The target was the bacterial transcriptional regulator MntR.

Target sequence: MNLSKSFEDYLETIYLIKKLNGVVRVKNVAKDLDVSMPSVTGAVKKLAGIDLVIYEKYGLIKLTKKGEKLAKEVYKKHEALFVFLTKFLGVTKEVALKEACAIEHDISDSTLKKLKKFIARR

Starting antibody Fv, with heavy (HC) and light (LC) chains each numbered sequentially: VH: QVQLVQSGAEVKKPGESLKISCKGSGYTFTSYAIGWVRQKPGKGLEWVGIIYPKDSKARYSPSFQGLVTFSADKSSSTAYLQWSSLQASDTAIYYCARIGSDTSTYWLDVWGQGTTVTVSS VL: QSVLTQPPSASGTPGQRVTISCSGGSSDNPYLLVNWYQQLPATAPKLLIYNNNKRPSGVSDRFSGSKSGTSASLAISGLQSVDEADYFCAAEDHKLQAFLFGGGTKLTVL

Here is the predicted structure of the unmutated complex.
């Protein structure tokens, strides 16, 4: 139900690279998150243990159906927060990217729903 | 008039290096990022990455990480895309585009004419 | 990579109104800002629409964009033979700082 902030970042990053590239490898995730390849491998193996990713030979990473659903949820939180910070509060894109990434793991679903309704009325 | 003018067509062999250019004029070059876009023959558009000429910071699409390098020369208002070792799969047209922006989003507002790169044995 | 889905082709006769759809990819993100690019034969792409529905200076008002939820559309009114081109939708992914492109739609004017 609740994943750690680190695991949510891994899932979201895997999802985004899949959208952009179609193929996701340990080296891609390591570069994007600015972490070591052993760290990525360790995280991916744990996520595979709870059926969120599939780790294959040669560093290939795939999302399960369950993993993709959770990754999409984190991504949607990021996008709603980013729009709120930039369009409605006037926060710069660079700062909003950092702050949305930090907030997205801690905002409750009920608060996010209210935020989305606020954005939609504008 | 804002323009991006790219260097001419290139025919290369696999393993050769290549550096192509994109010269901006009619605007303050360091005030806008430059995006690079690839189009393989008969295919759609693919994002290669972005460079900020002011500080030369770059961000590459995952499929291009480690395969290409961006650079920019502020004094000549020119951005560059470079390969250290071309492959046949690099055969494509490469566009540069100026990044238009507001506080929340980017778009590609002015495009260069493209540089055709052919890599064949 | 066609994360954004467009029909591969569209057609119309001169004077008609034609729409081209763009969906998928970030389809669960209603905040996505969609741009449209026209690529005439053997030429570079040209910006037609940015931020869903905004038209840059010099683009004919025959071109309009709209977005409802996760589905975006480009509309071309008063279709002309010179509109025969490839049309691409695109969107920026803020977190990756990268553009996602649709696969393109080849518009034929009959």

All structures and binding outcomes here were predictions, with no affinity measurements behind them.

The first mutant combined L96M and L100K in LC CDR3. Both leucines had rested against target L20, and LC L96 also met target L16. This pair was predicted to improve binding and became the running best. LC M96 kept the leucine's contacts and reached target D32, while LC K100 only grazed target K19 and L20. Elsewhere, HC Q65 gained a hydrogen bond to target N28, and HC S63 lost one to target N21. Methionine's longer, flexible chain may have suited this hydrophobic patch, though neither edit was tested alone.

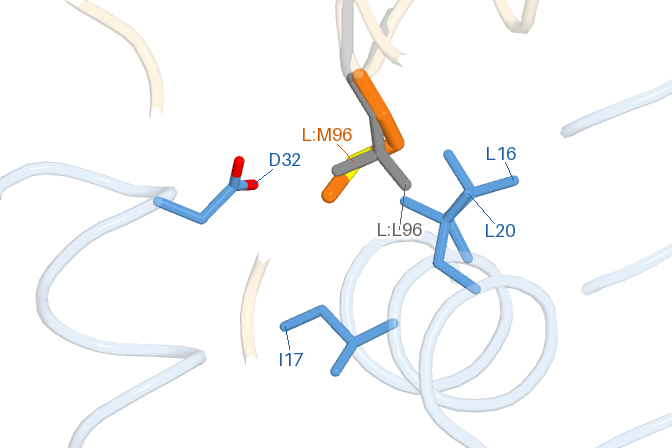
LC L96M (old side chain gray, new one orange) is shown with target L16, I17, L20 and D32 (blue). Only one of the repeated predictions is pictured each time, with dashes for its possible hydrogen bonds; the text counts only contacts that most of the models share.

Next came N29D in LC CDR1 and D93N in LC CDR3. The old residues had hydrogen-bonded to target E79 and Y75, respectively. As a variant of the running best, this mutant was predicted to bind about equally well, and it was not kept. LC D29 brought a negative charge close to target E79, and LC N93 merely brushed target L16 and Y75. Both hydrogen bonds were gone, suggesting that neither was essential.

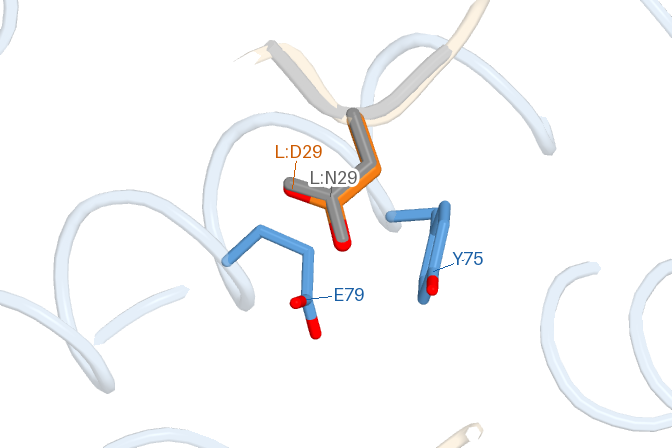
LC N29D is shown with target Y75 and E79.

LC D28Q changed a CDR1 aspartate that lay against target Y15 and Y75, hydrogen-bonded to Y15 and formed a salt bridge with target K19. Judged against the running best, its predicted hold was looser, so the aspartate stayed. The glutamine retained only contact with target Y15, and LC D93 lost its hydrogen bond to target Y75. A short, charged carboxylate could serve both the lysine and the tyrosine hydroxyl, which the longer, neutral amide apparently could not.

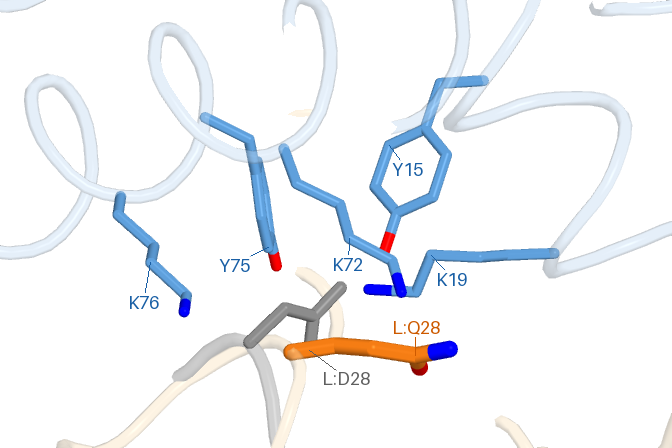
LC D28Q is shown with target Y15, K19, K72, Y75 and K76.

On the other chain, HC R59A was paired with HC S104R. The CDR2 arginine had formed a salt bridge with target D32, and the CDR3 serine had sat against target T86. Together these edits greatly worsened predicted binding and were dropped. The mutant could not be placed reliably on the target, so its contacts were unknown. Losing the salt bridge could have been responsible, as could putting a bulky positive group near target K87.

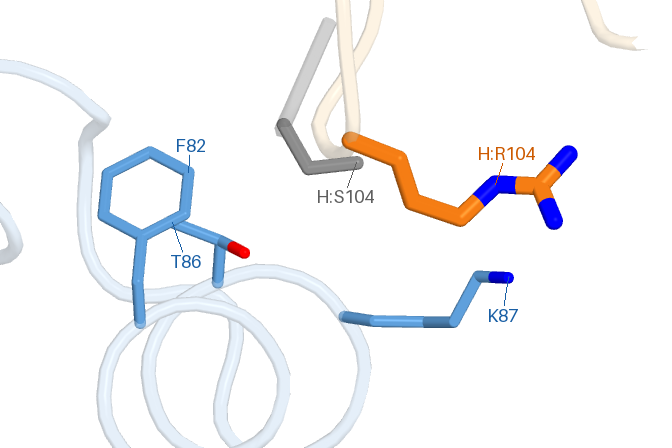
HC S104R, overlaid on the running best's pose, is shown with target F82, T86 and K87.

The next mutant carried LC L33E and LC K100N. The CDR1 leucine had made no consistent contact, and the lysine had only skimmed target K19 and L20. It was predicted to be a stronger binder and became the running best. LC E33 formed a salt bridge with target K87, which HC S104 now touched too, while LC N100 stayed peripheral. The hydrogen bonds from HC Q65 to target N28 and LC D93 to target Y75 disappeared. The new charge pair was a plausible source of the gain, but removing a positive charge near target K19 may also have helped.

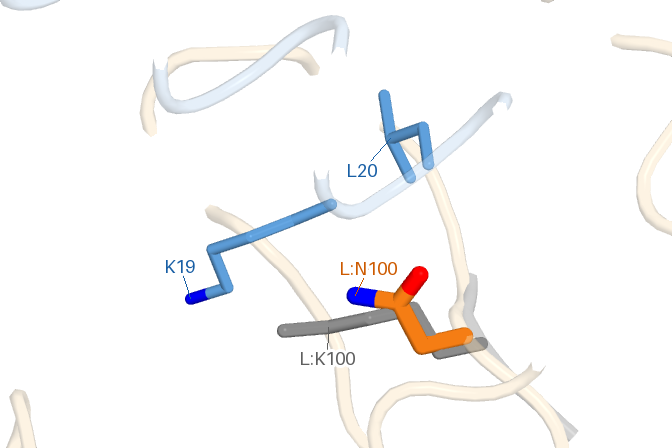
LC K100N is shown with target K19 and L20.

LC N29V was then tried with LC K95Q. The asparagine had hydrogen-bonded to target E79. The CDR3 lysine had lain against target L16, H78 and C101 and formed salt bridges with target E12 and E104. Compared with the running best, the modelled grip was far looser, and neither edit was kept. No trustworthy binding arrangement emerged. Since LC position 29 had tolerated aspartate, suspicion fell on losing the lysine's charge in an acidic site, although the branched valine could also have contributed.

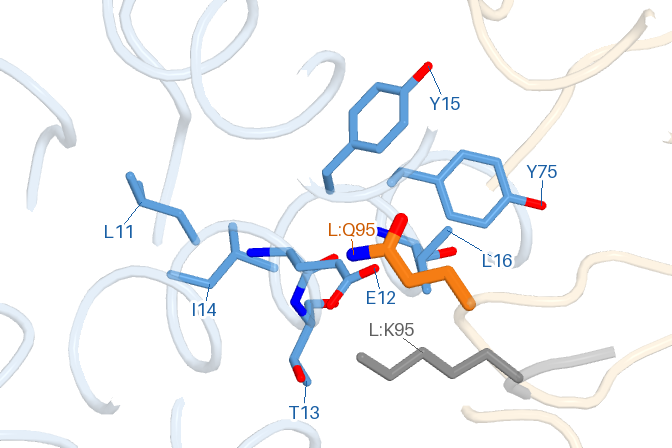
LC K95Q, overlaid on the running best's pose, is shown with target L11 through L16 and Y75.

Another mutant joined HC S104G to LC E92D. The serine had hydrogen-bonded to target T86 and touched K87, while the CDR3 glutamate had formed a salt bridge with target K93. This combination sharply reduced predicted binding and was set aside. HC G104 only brushed target F82, T86 and K93. LC D92 preserved the salt bridge, and HC D102 gained one with target K87. With charge pairing intact, the likelier cost was glycine's missing hydroxyl or added loop flexibility, though the shorter acid could not be cleared.

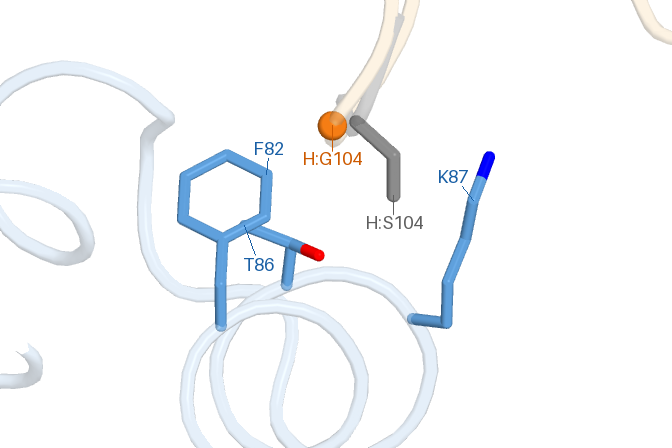
HC S104G is shown with target F82, T86 and K87.

HC S104G was also combined with LC Y31S. Here the serine's contacts with target T86 and K87 were at stake, along with a CDR1 tyrosine nestled against target E79, A80, V83 and I119. This mutant was predicted to be a much weaker binder than the running best and was discarded. The glycine again made only glancing contacts, and LC S31 scarcely reached target E79 and V83. LC D28 also lost its interactions with target Y15 and K19. Serine probably could not cover the largely hydrophobic surface under the ring, but the accompanying glycine prevented a separate verdict.

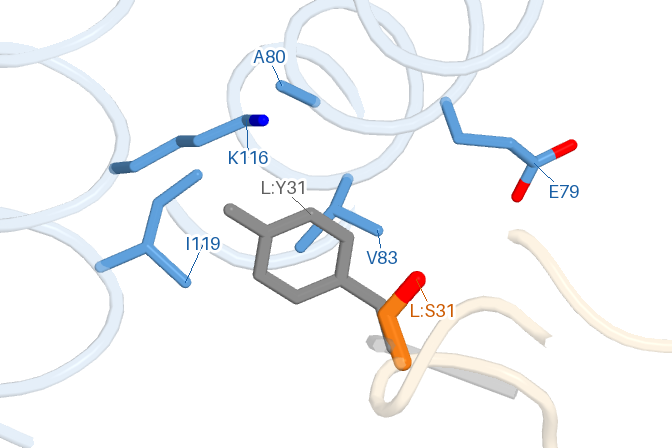
LC Y31S is shown with target E79, A80, V83, K116 and I119.

LC N29W and LC H94F came next. Both original residues had hydrogen-bonded to target E79, and the CDR3 histidine also leaned on target F82. Against the running best, the predicted hold was much looser, so both originals remained. The model gave no dependable placement. Larger, less polar rings may have crowded this helical surface while depriving target E79 of its partners.

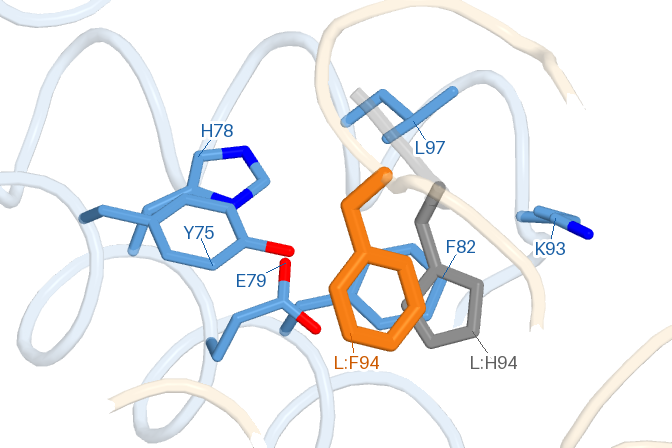
LC H94F, overlaid on the running best's pose, is shown with target Y75, H78, E79, F82, K93 and L97.

LC D93F replaced an aspartate that by now only grazed target L16 and Y75. This edit improved predicted binding and joined the running best. The phenylalanine settled against target K19 and L20. LC N29 gained contact with target Y75, and HC Q65 recovered its hydrogen bond to target N28. The ring probably helped by burying the leucine and the hydrocarbon part of the lysine. That would also fit the earlier asparagine, which had offered little hydrophobic surface and no apparent benefit.

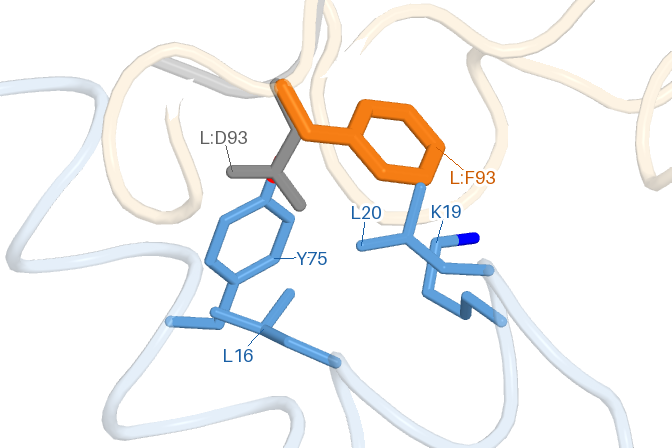
LC D93F is shown with target L16, K19, L20 and Y75.

On either side of that phenylalanine, LC E92R and LC H94Y were made together. The glutamate had paired with target K93, and the histidine had touched target F82. The mutant was predicted to be a far weaker binder and was not carried forward. Its position on the target was too uncertain to yield contacts. Arginine would have turned attraction to the lysine into repulsion, and tyrosine, like phenylalanine before it, may have been too large for the histidine's place.

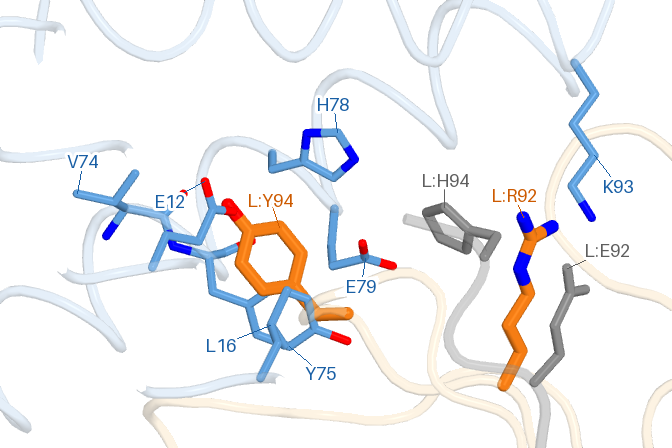
LC H94Y and E92R, overlaid on the running best's pose, are shown with target E12, L16, V74, Y75, H78, E79 and K93.

The following mutant paired HC Y106F with LC S27Q. The CDR3 tyrosine had lain along target K93, and the CDR1 serine had just reached target K76. Its predicted hold was neither firmer nor looser, and the running best stood. Each replacement reproduced the old contact. The ring at HC position 106 seemed able to work without its hydroxyl, while LC position 27 stayed at the margin.

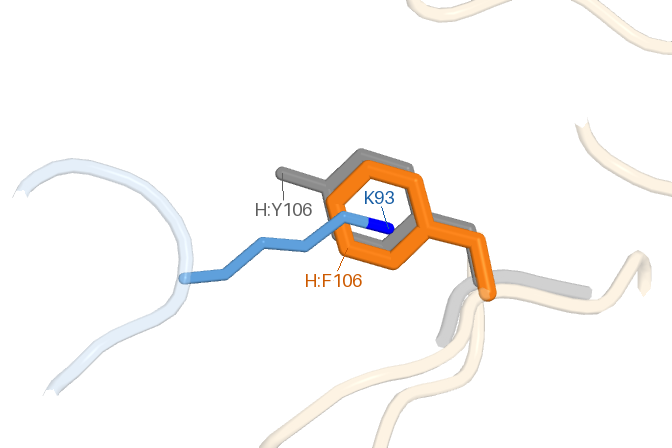
HC Y106F is shown with target K93.

HC T105I was tested alongside LC F93P. The CDR3 threonine had brushed target K93, and the phenylalanine had covered target K19 and L20. These edits worsened predicted binding substantially and were dropped. HC I105 remained marginal, and LC P93 only skimmed target L20 and Y75. LC Q97 gained contact with target L97, but LC V3 lost contact with target K19, as did LC D28 with target Y15 and Y75. Proline was the likelier cause, since it removed the aromatic surface and could have reshaped the loop.

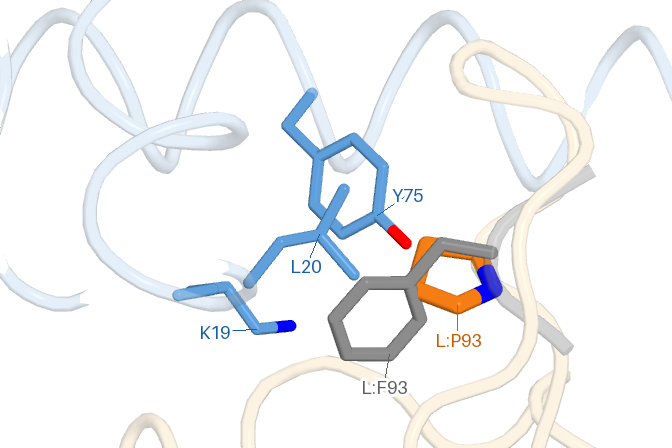
LC F93P is shown with target K19, L20 and Y75.

LC D28P and LC K95H altered the aspartate that engaged target Y15, K19 and Y75 and the lysine that bridged target E12 and E104. This mutant was predicted to bind much more weakly than the running best and was not kept. LC P28 only grazed target K76, while LC H95 touched target L16 and H78 without forming salt bridges. Proline has no charge, and histidine is shorter than lysine and mostly neutral, so lost charge pairing at either site could have explained the result.

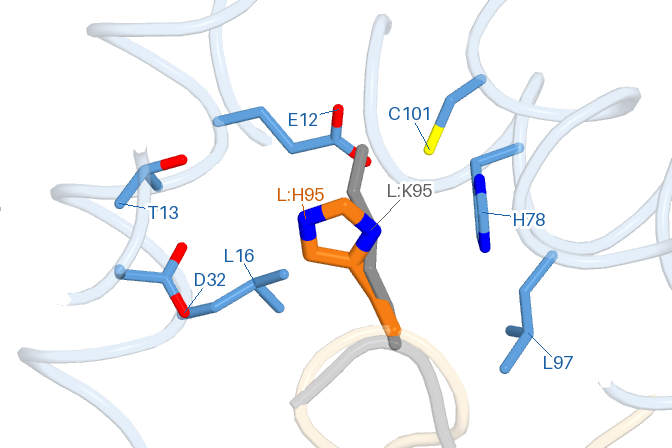
LC K95H is shown with target E12, T13, L16, D32, H78, L97 and C101.

The best design overall carried LC L33E, D93F, L96M and L100N, with the HC unchanged. It was predicted to bind far better than the starting antibody, through a confidently modelled interface.

Final sequence: VH: QVQLVQSGAEVKKPGESLKISCKGSGYTFTSYAIGWVRQKPGKGLEWVGIIYPKDSKARYSPSFQGLVTFSADKSSSTAYLQWSSLQASDTAIYYCARIGSDTSTYWLDVWGQGTTVTVSS VL: QSVLTQPPSASGTPGQRVTISCSGGSSDNPYLEVNWYQQLPATAPKLLIYNNNKRPSGVSDRFSGSKSGTSASLAISGLQSVDEADYFCAAEFHKMQAFNFGGGTKLTVL

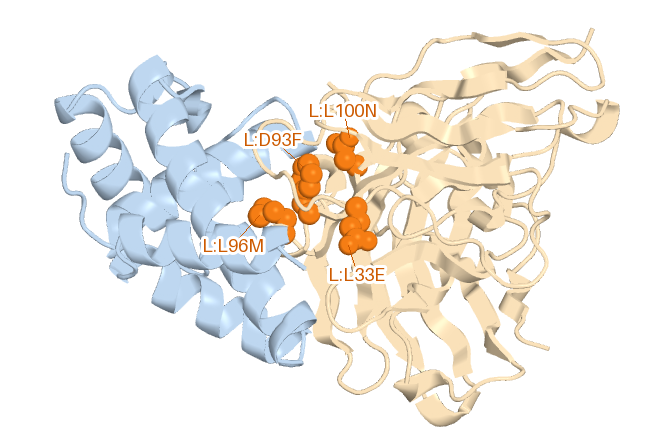
The final complex is shown with the target pale blue, the binder pale orange and side chains that differ from the start as orange spheres.

Overall, the predictions favored a binder that covered MntR's hydrophobic patches and matched the charges around them, largely through LC CDR1 and CDR3. The clearest evidence, from single edits, supported aspartate at LC 28 for target Y15 and K19, and phenylalanine at LC 93 for target K19 and L20.

Paired edits gave more tentative support to lysine at LC 95 for target E12 and E104, acids at LC 33 and LC 92 for target K87 and K93, and arginine at HC 59 for target D32. They also favored methionine at LC 96 against target L16 and L20, tyrosine at LC 31 over target V83 and I119, and serine at HC 104 beside target T86. Near target E79 and F82, modestly sized polar residues at LC 29 and LC 94 seemed preferable.

The changes to avoid, on these predictions, were neutralizing or reversing established charge pairs, enlarging LC 29 or LC 94, shrinking LC 31, placing glycine or arginine at HC 104, and putting proline at LC 28 or LC 93.